# Interface mutations in a nanobody designed against a bacterial magnesium transporter

The target was a bacterial protein annotated as a magnesium transporter, and the sequence used may represent a single domain.

Target sequence: MPGLTARLDKLVYHYGGKCLPPGKPHAFVYFITLRNISDHTVTLLGRKWVIAQADGNRLVVEGDKIVGETPRLAPGEEFSYNSYHVTGIDAVAHGSFHGIDEQGRRVFTVLPPFAMQIPAGSPDPSCSYDNDGDEPGYSPS

The site combined strands bearing aromatic and small hydrophobic side chains with neighbouring loops. The binder was a nanobody (VHH) of 115 residues.

Starting sequence: QLQLVESGGGLVQAGGSMRLSCAASRNIRLDVMGWHRQAPGKQRELVAKIFKDYTMYADSVKGRFTISRDNTKNTVYLQMNSLKVEDTAVYYCAAFSLSTAESYWGQGTQVTVSS

Numbering is sequential along each chain and follows no antibody scheme. All structures and binding changes described here were predicted by computation, and none was observed experimentally. Each candidate was made from, and compared with, the best design at that point, called the incumbent.

In the starting model, the binder's CDR1 loop lay against target Val67 and Asn82 to Tyr84, while CDR2 met target Lys18, Leu20 to Pro22, Tyr84 and Val86. CDR3 reached target His14, Leu20, Ala27, Ser126 and Cys127, and the framework touched target Tyr129 and Tyr138.

## p.Lys52Thr + p.Ala101Ile

The p.Lys52Thr + p.Ala101Ile mutations compromised predicted affinity for the target. In the incumbent, Lys52 in CDR2 grazed target Tyr84, and Ala101 in CDR3 rested against target His14. Both replacements branch close to the backbone and may have been awkward to fit, but the candidate could not be placed reliably on the target, and neither mutation could be blamed alone.

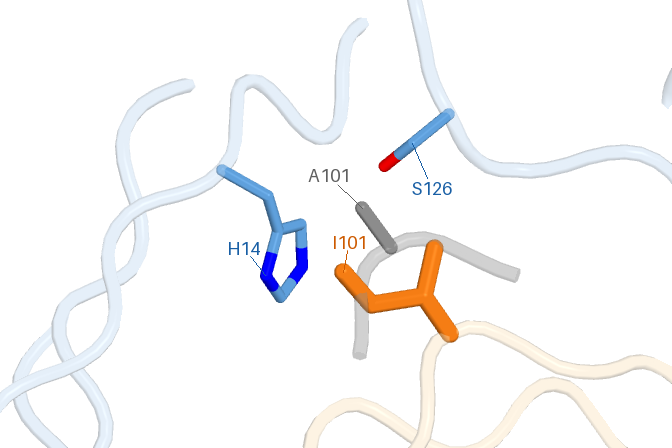
The p.Ala101Ile mutation near target His14 and Ser126, with the old side chain in gray, the new one in orange and target residues in blue. These views use one predicted model apiece and draw its polar contacts as dashes; the discussion ignores those that don't recur across predictions.

## p.Lys52Phe

According to the prediction, p.Lys52Phe made the binder far worse at holding the target. A phenyl ring might in principle stack on target Tyr84, which the lysine only brushed, but no dependable complex emerged. The position may be better suited to a polar side chain than to a large hydrophobic one.

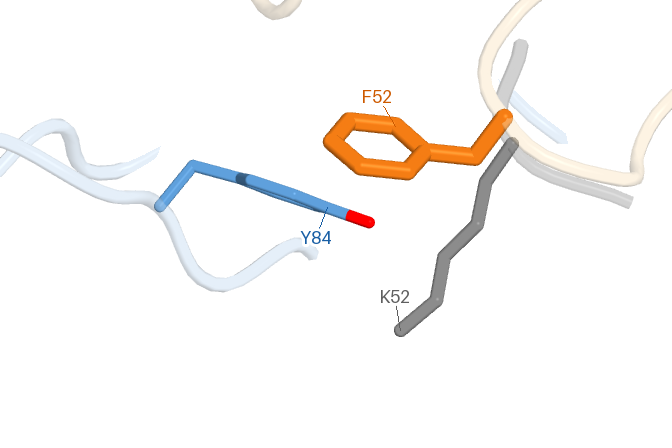
The p.Lys52Phe mutation beside target Tyr84.

## p.Leu30Lys

The effect of p.Leu30Lys on predicted binding was strongly detrimental. Leu30 in CDR1 had lain against target Asn82, Ser83 and Tyr84, and with lysine the binder's placement became uncertain. Leucine probably covered this strand in a way that lysine could not without partly burying its charge.

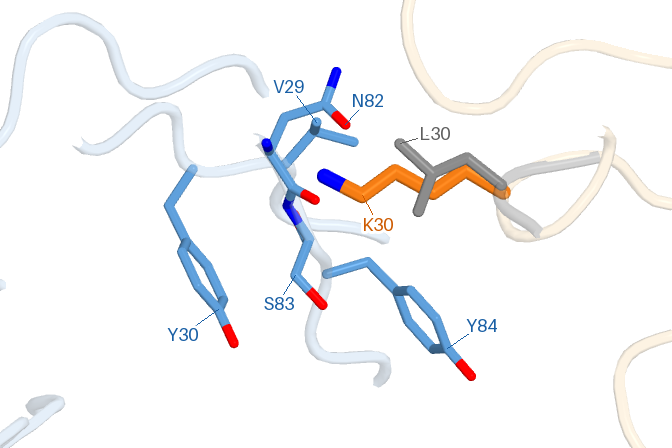
The p.Leu30Lys variant overlaid on the incumbent's pose, near target Val29, Asn82, Ser83 and Tyr84.

## p.Leu98Gln

Under p.Leu98Gln, modelled binding to the target was much worse. Leu98 in CDR3 had nestled against target Leu20 and Ala27, whereas the candidate had no trustworthy bound arrangement. Glutamine is similar in size but polar, which suggested that this patch needed a hydrophobic partner.

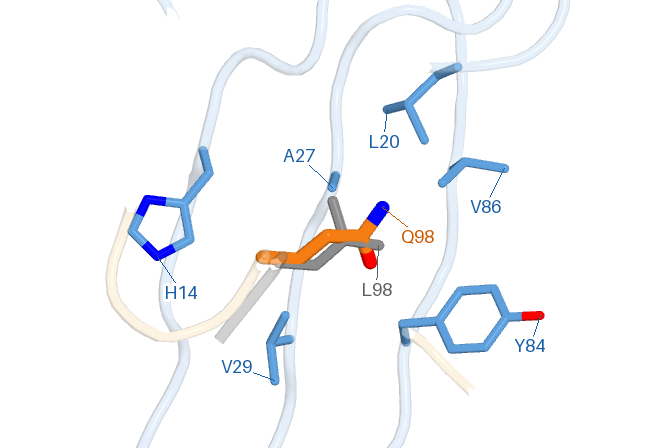
The p.Leu98Gln variant overlaid on the incumbent's pose, among target Leu20, Ala27, Val29, Tyr84 and Val86.

## p.Ser99Lys

In the p.Ser99Lys variant, the predicted bond with the target was about as strong as in the incumbent. Ser99 in CDR3 hydrogen-bonded to target His14 through its own backbone, and lysine preserved that bond. Lysine also touched target Phe31, and binder Arg29 gained a hydrogen bond to target Ser83. These additions brought no evident benefit, and serine was retained.

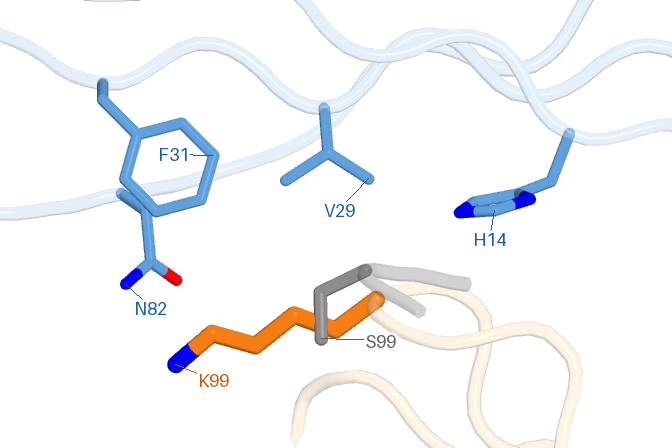
The p.Ser99Lys mutation with target His14, Val29, Phe31 and Asn82.

## p.Ser103Lys

The p.Ser103Lys mutation reduced computed affinity for the target. Ser103 in CDR3 had made only glancing contact with target Ser128. A long, charged side chain may have fitted poorly beside that loop, although the modelled complex was too uncertain to show it.

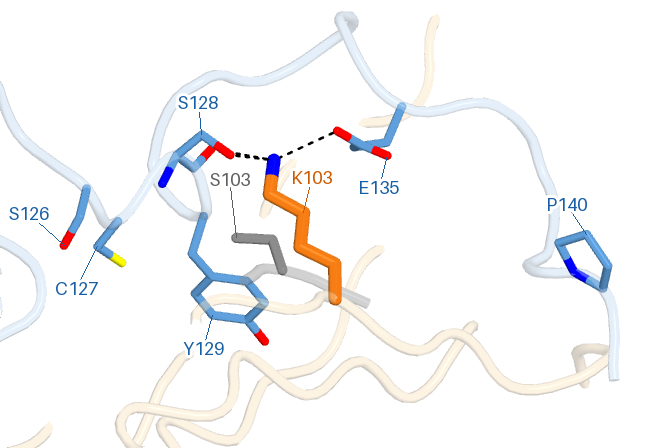
The p.Ser103Lys mutation near target Ser126 to Tyr129, Glu135 and Pro140.

## p.Ser99Tyr

According to the prediction, p.Ser99Tyr left the binder much less able to hold the target. Serine's backbone bond to target His14 could no longer be assessed, because no reliable complex was obtained. Since flexible lysine had been tolerated here, the rigid bulk of the ring was a likelier cause than length.

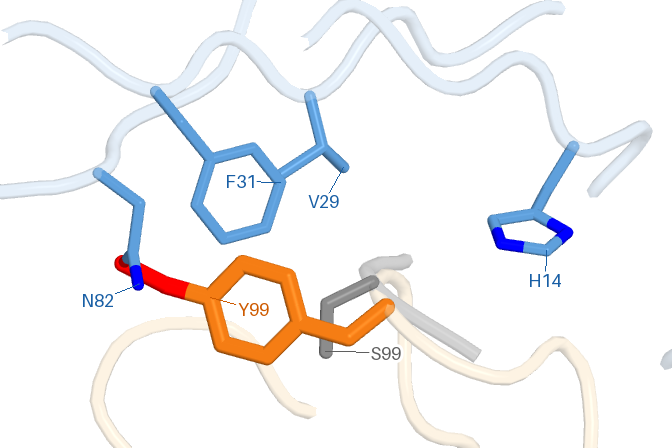
The p.Ser99Tyr mutation with target His14, Val29, Phe31 and Asn82.

## p.Ser103Gly

The effect of p.Ser103Gly on modelled binding was severely detrimental. The candidate lacked a credible binding geometry, and the loss of serine's faint contact with target Ser128 did not explain so large a change. Glycine may have made this end of CDR3 too flexible.

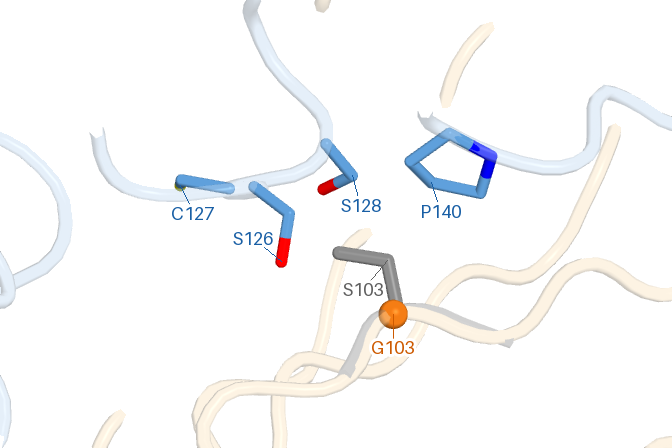
The p.Ser103Gly variant overlaid on the incumbent's pose, near target Ser126, Cys127 and Ser128.

## p.Lys52Asn

Under p.Lys52Asn, predicted binding to the target was better. Where lysine had skimmed target Tyr84, asparagine formed a hydrogen bond with it. The backbones of binder Gly34 and Ala94 also gained hydrogen bonds to target Tyr129. The short amide appeared to offer a suitably placed polar group, which phenylalanine lacks and threonine may not have matched. This candidate became the incumbent.

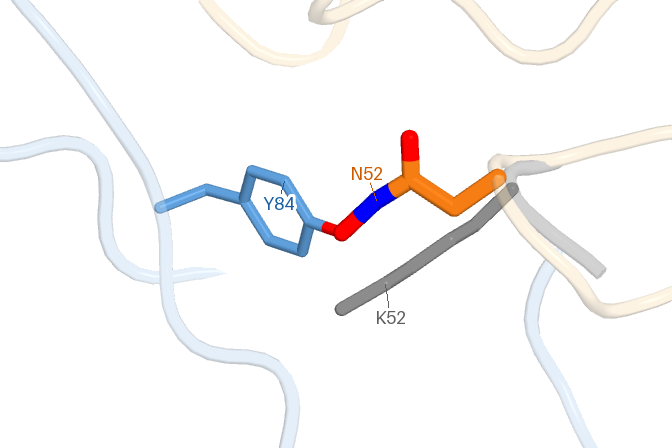
The p.Lys52Asn mutation beside target Tyr84.

## p.Arg29Asn + p.Ser99Ala

In the p.Arg29Asn + p.Ser99Ala variant, the computed bond with the target was far weaker than in the incumbent. Arg29 in CDR1 had leaned on target Val67 and hydrogen-bonded to both the backbone and side chain of target Asn82. The shorter asparagine merely grazed target Tyr84.

Binder Ala99 kept the backbone bond to target His14 and binder Leu98 gained one, but binder Gly34 and Ala94 lost theirs to target Tyr129. The contacts pointed toward arginine's lost reach, although this candidate did not separate the two mutations.

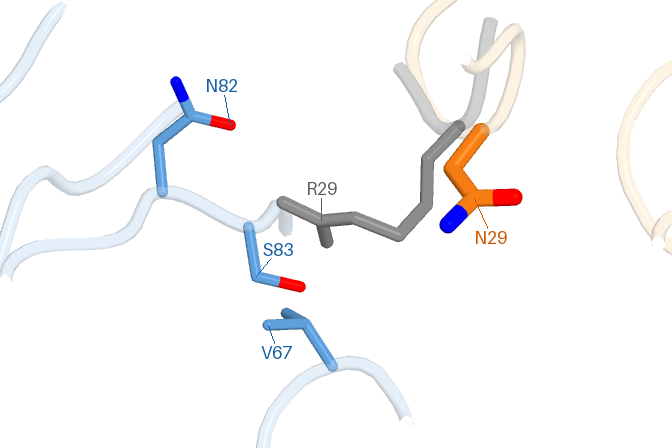
The p.Arg29Asn mutation near target Val67, Asn82 and Ser83.

## p.Ala94Trp

The p.Ala94Trp mutation boosted predicted affinity for the target. Ala94, at the base of CDR3, had touched target Tyr129 and bonded to it through the binder backbone. Tryptophan gave up that bond but spanned target Cys19 and Tyr129. Binder Trp105 also came against that tyrosine, and binder Arg44 hydrogen-bonded to its backbone.

In exchange, binder Val32 lost contact with target Cys19, and binder Val32 and Gly34 lost backbone bonds to target Tyr129. The broad indole ring plausibly outweighed these losses by filling space between two target loops. The mutation was carried forward alongside Asn52.

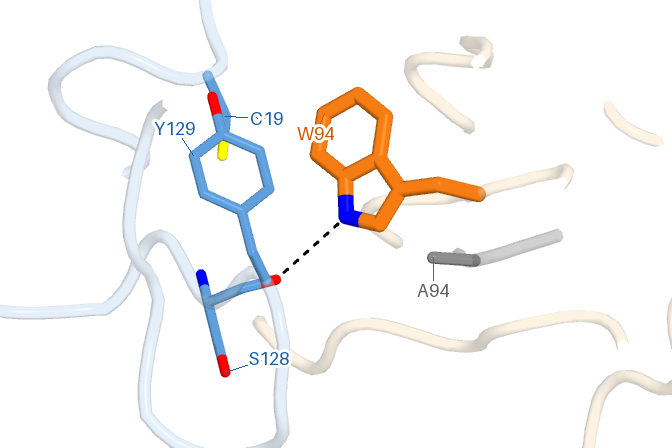
The p.Ala94Trp mutation with target Cys19, Ser128 and Tyr129.

## p.Ala101Gly + p.Ser103Asn

According to the prediction, p.Ala101Gly + p.Ser103Asn made the binder better at holding the target. Binder Ala101 had pressed against target His14, whereas glycine only brushed target His14 and Ser126. Binder Ser103 had by this stage bonded to the backbone of target Ser128. Asparagine bonded instead to the backbone of target Ser126 and lay against target Cys127.

Elsewhere, binder Ser99 gained contact with target Val29, and binder Arg44 lost its bond to target Tyr129. Reduced crowding, asparagine's longer reach or both may have helped. The two mutations entered the incumbent together.

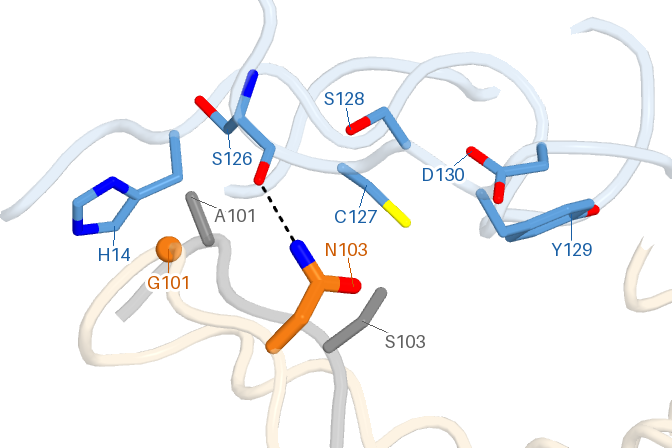
The p.Ala101Gly + p.Ser103Asn mutations near target His14 and Ser126 to Asp130.

## p.Arg29Glu + p.Tyr54Val

The effect of p.Arg29Glu + p.Tyr54Val on computed binding was highly detrimental. Binder Arg29 had engaged target Val67 and Asn82, while Tyr54 in CDR2 covered target Pro21 and Pro22. The candidate could not be positioned with confidence. Glutamate cannot donate hydrogen bonds as arginine's side chain does, and valine lacks the aromatic face that suits proline rings, so either change could have been responsible.

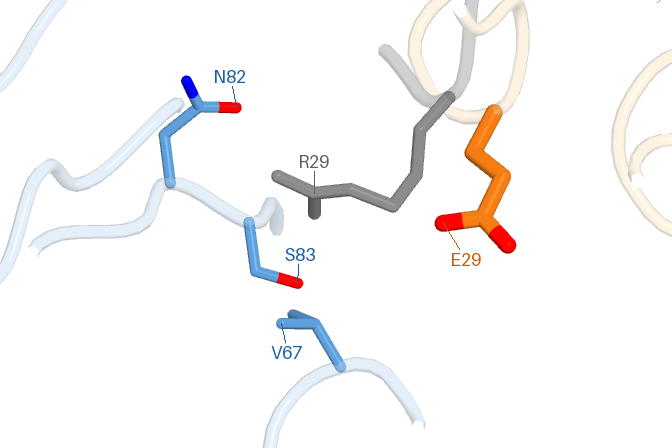
The p.Arg29Glu mutation near target Val67, Asn82 and Ser83.

## p.Gly101Glu

Under p.Gly101Glu, predicted binding to the target was far worse. Glutamate lay against target His14 and hydrogen-bonded to it, where glycine had scarcely made contact. Binder Val32 and Trp94 gained contacts with target Cys19 and Cys127, respectively, and the backbone of binder Leu98 bonded to target His14.

However, binder Leu30, Phe96 and Leu98 lost their respective contacts with target Val29, Gly16 and Tyr84. The larger, charged residue may have disturbed the surrounding packing, or paid more for shedding water than its hydrogen bond returned.

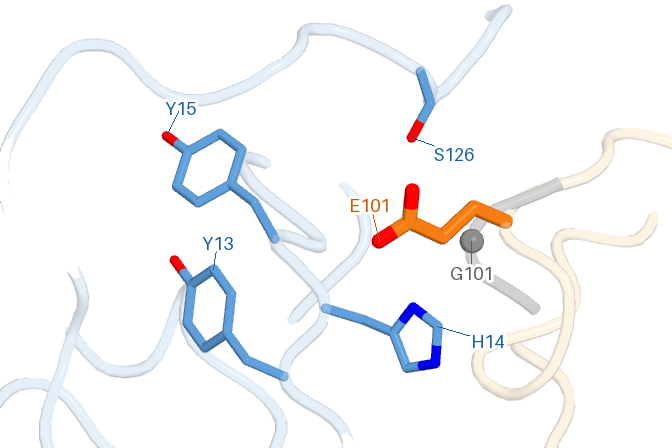
The p.Gly101Glu mutation with target Tyr13, His14, Tyr15 and Ser126.

## p.Ser99Ala

In the p.Ser99Ala variant, the modelled bond with the target was about as strong as in the incumbent, which was retained. Alanine kept the backbone bond to target His14 but not the contact with target Val29. Binder Trp94 gained contact with target Cys127, while binder Phe96 lost target Cys19. The serine hydroxyl thus seemed dispensable. This implicated p.Arg29Asn in the earlier paired loss, although the background had since changed.

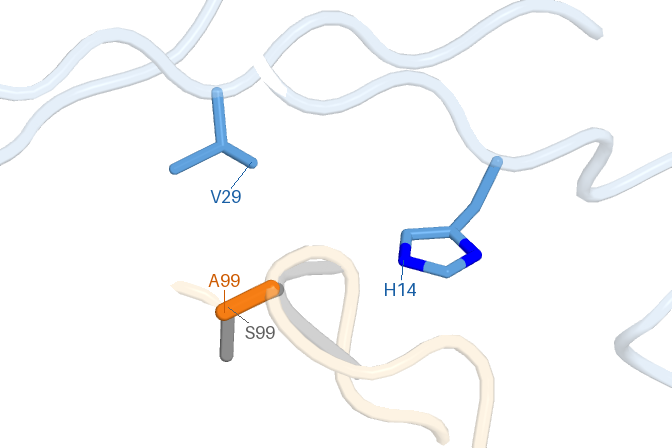
The p.Ser99Ala mutation beside target His14 and Val29.

## p.Lys49Tyr

The p.Lys49Tyr mutation severely compromised predicted affinity for the target. Lys49 in CDR2 had hydrogen-bonded to the backbone of target Lys18, and the candidate yielded no convincing complex. A slender, flexible lysine could probably reach that backbone where a rigid ring could not.

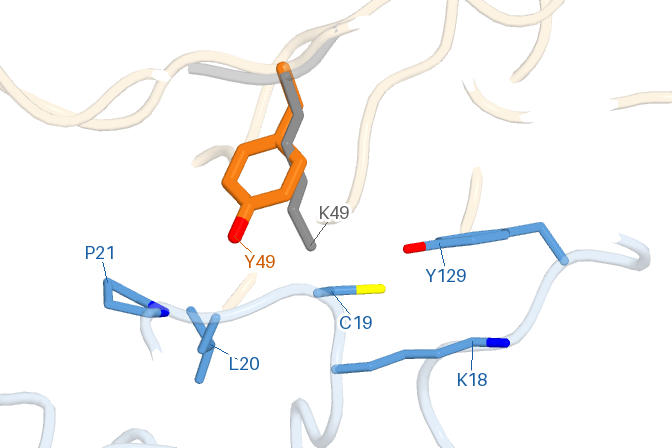
The p.Lys49Tyr variant overlaid on the incumbent's pose, near target Lys18 to Pro21 and Tyr129.

## p.Thr100Ser

According to the prediction, p.Thr100Ser made the binder no better or worse at holding the target. Thr100 in CDR3 had bonded to target His14 through its own backbone, whereas serine only skimmed that residue. New contacts of binder Val32 with target Cys19 and binder Trp94 with target Cys127 may have compensated. Threonine was kept.

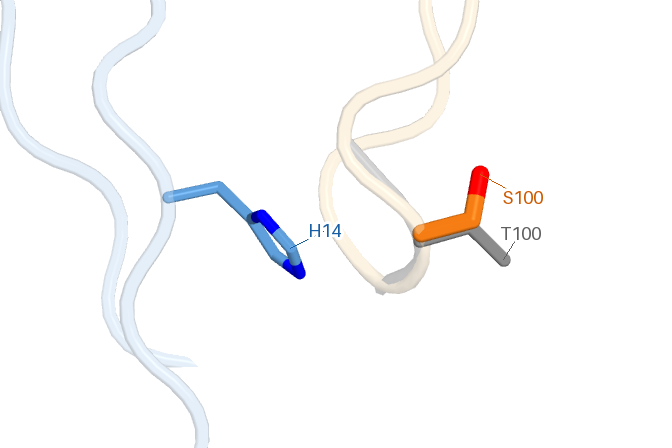
The p.Thr100Ser mutation beside target His14.

## p.Lys49Gln + p.Tyr54Leu

The effect of p.Lys49Gln + p.Tyr54Leu on predicted binding was strongly detrimental. The pair replaced both the amine that bonded to the backbone of target Lys18 and the ring that covered target Pro21 and Pro22, leaving the bound geometry unresolved. Generic polar and hydrophobic substitutes apparently did not suffice together, though their separate costs were unknown.

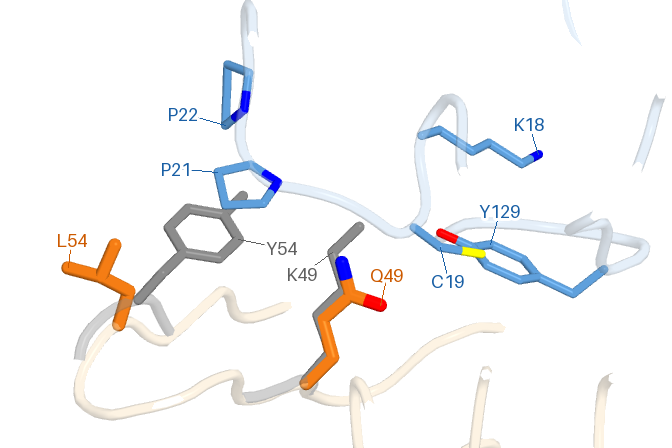
The p.Lys49Gln + p.Tyr54Leu variant overlaid on the incumbent's pose, near target Lys18, Pro21 and Pro22.

## p.Lys52Asn + p.Ala94Trp + p.Ala101Gly + p.Ser103Asn

The best design of the series carried these four mutations. Its predicted binding was far better than that of the starting design, and its interface was modelled with confidence.

Final sequence: QLQLVESGGGLVQAGGSMRLSCAASRNIRLDVMGWHRQAPGKQRELVAKIFNDYTMYADSVKGRFTISRDNTKNTVYLQMNSLKVEDTAVYYCWAFSLSTGENYWGQGTQVTVSS

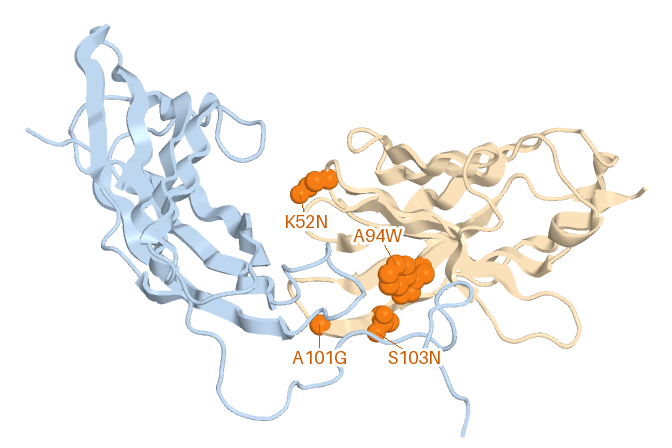
The whole final complex, with the target in pale blue, the binder in pale orange and the side chains that differ from the start as orange spheres.

## What the predictions favored at this site

The predictions favored hydrophobic coverage of the target's strands and adjoining loops. Binder Leu30, Phe51 and Leu98 gathered around target Tyr84, binder Tyr54 covered target Pro21 and Pro22, and binder Trp94 and Phe96 bridged target Cys19 and the loop from Ser126 to Tyr129. Framework His36 and Leu46 also flanked target Tyr129. Single mutations supported leucine at binder positions 30 and 98 and tryptophan at 94, while the other assignments rested on contacts or paired mutations.

Around this packing, the models favored polar side chains of suitable reach: binder Arg29 for target Asn82, Lys49 for the backbone of target Lys18, and Asn52 for target Tyr84. Binder Asn103, which met the backbone of target Ser126, was favored in combination with Gly101. Binder positions 99 and 100 engaged target His14 through their backbones and allowed some latitude, with lysine or alanine accepted at 99 and serine at 100.

The predictions argued against making either leucine polar or charged, placing aromatic rings at binder positions 49, 52 or 99, and using glutamate at 101 or lysine or glycine at 103. Every pair that replaced binder Arg29 or Tyr54 also fared much worse. Added contacts alone did not ensure better predicted binding, so a new hydrogen bond was best judged together with the packing around it.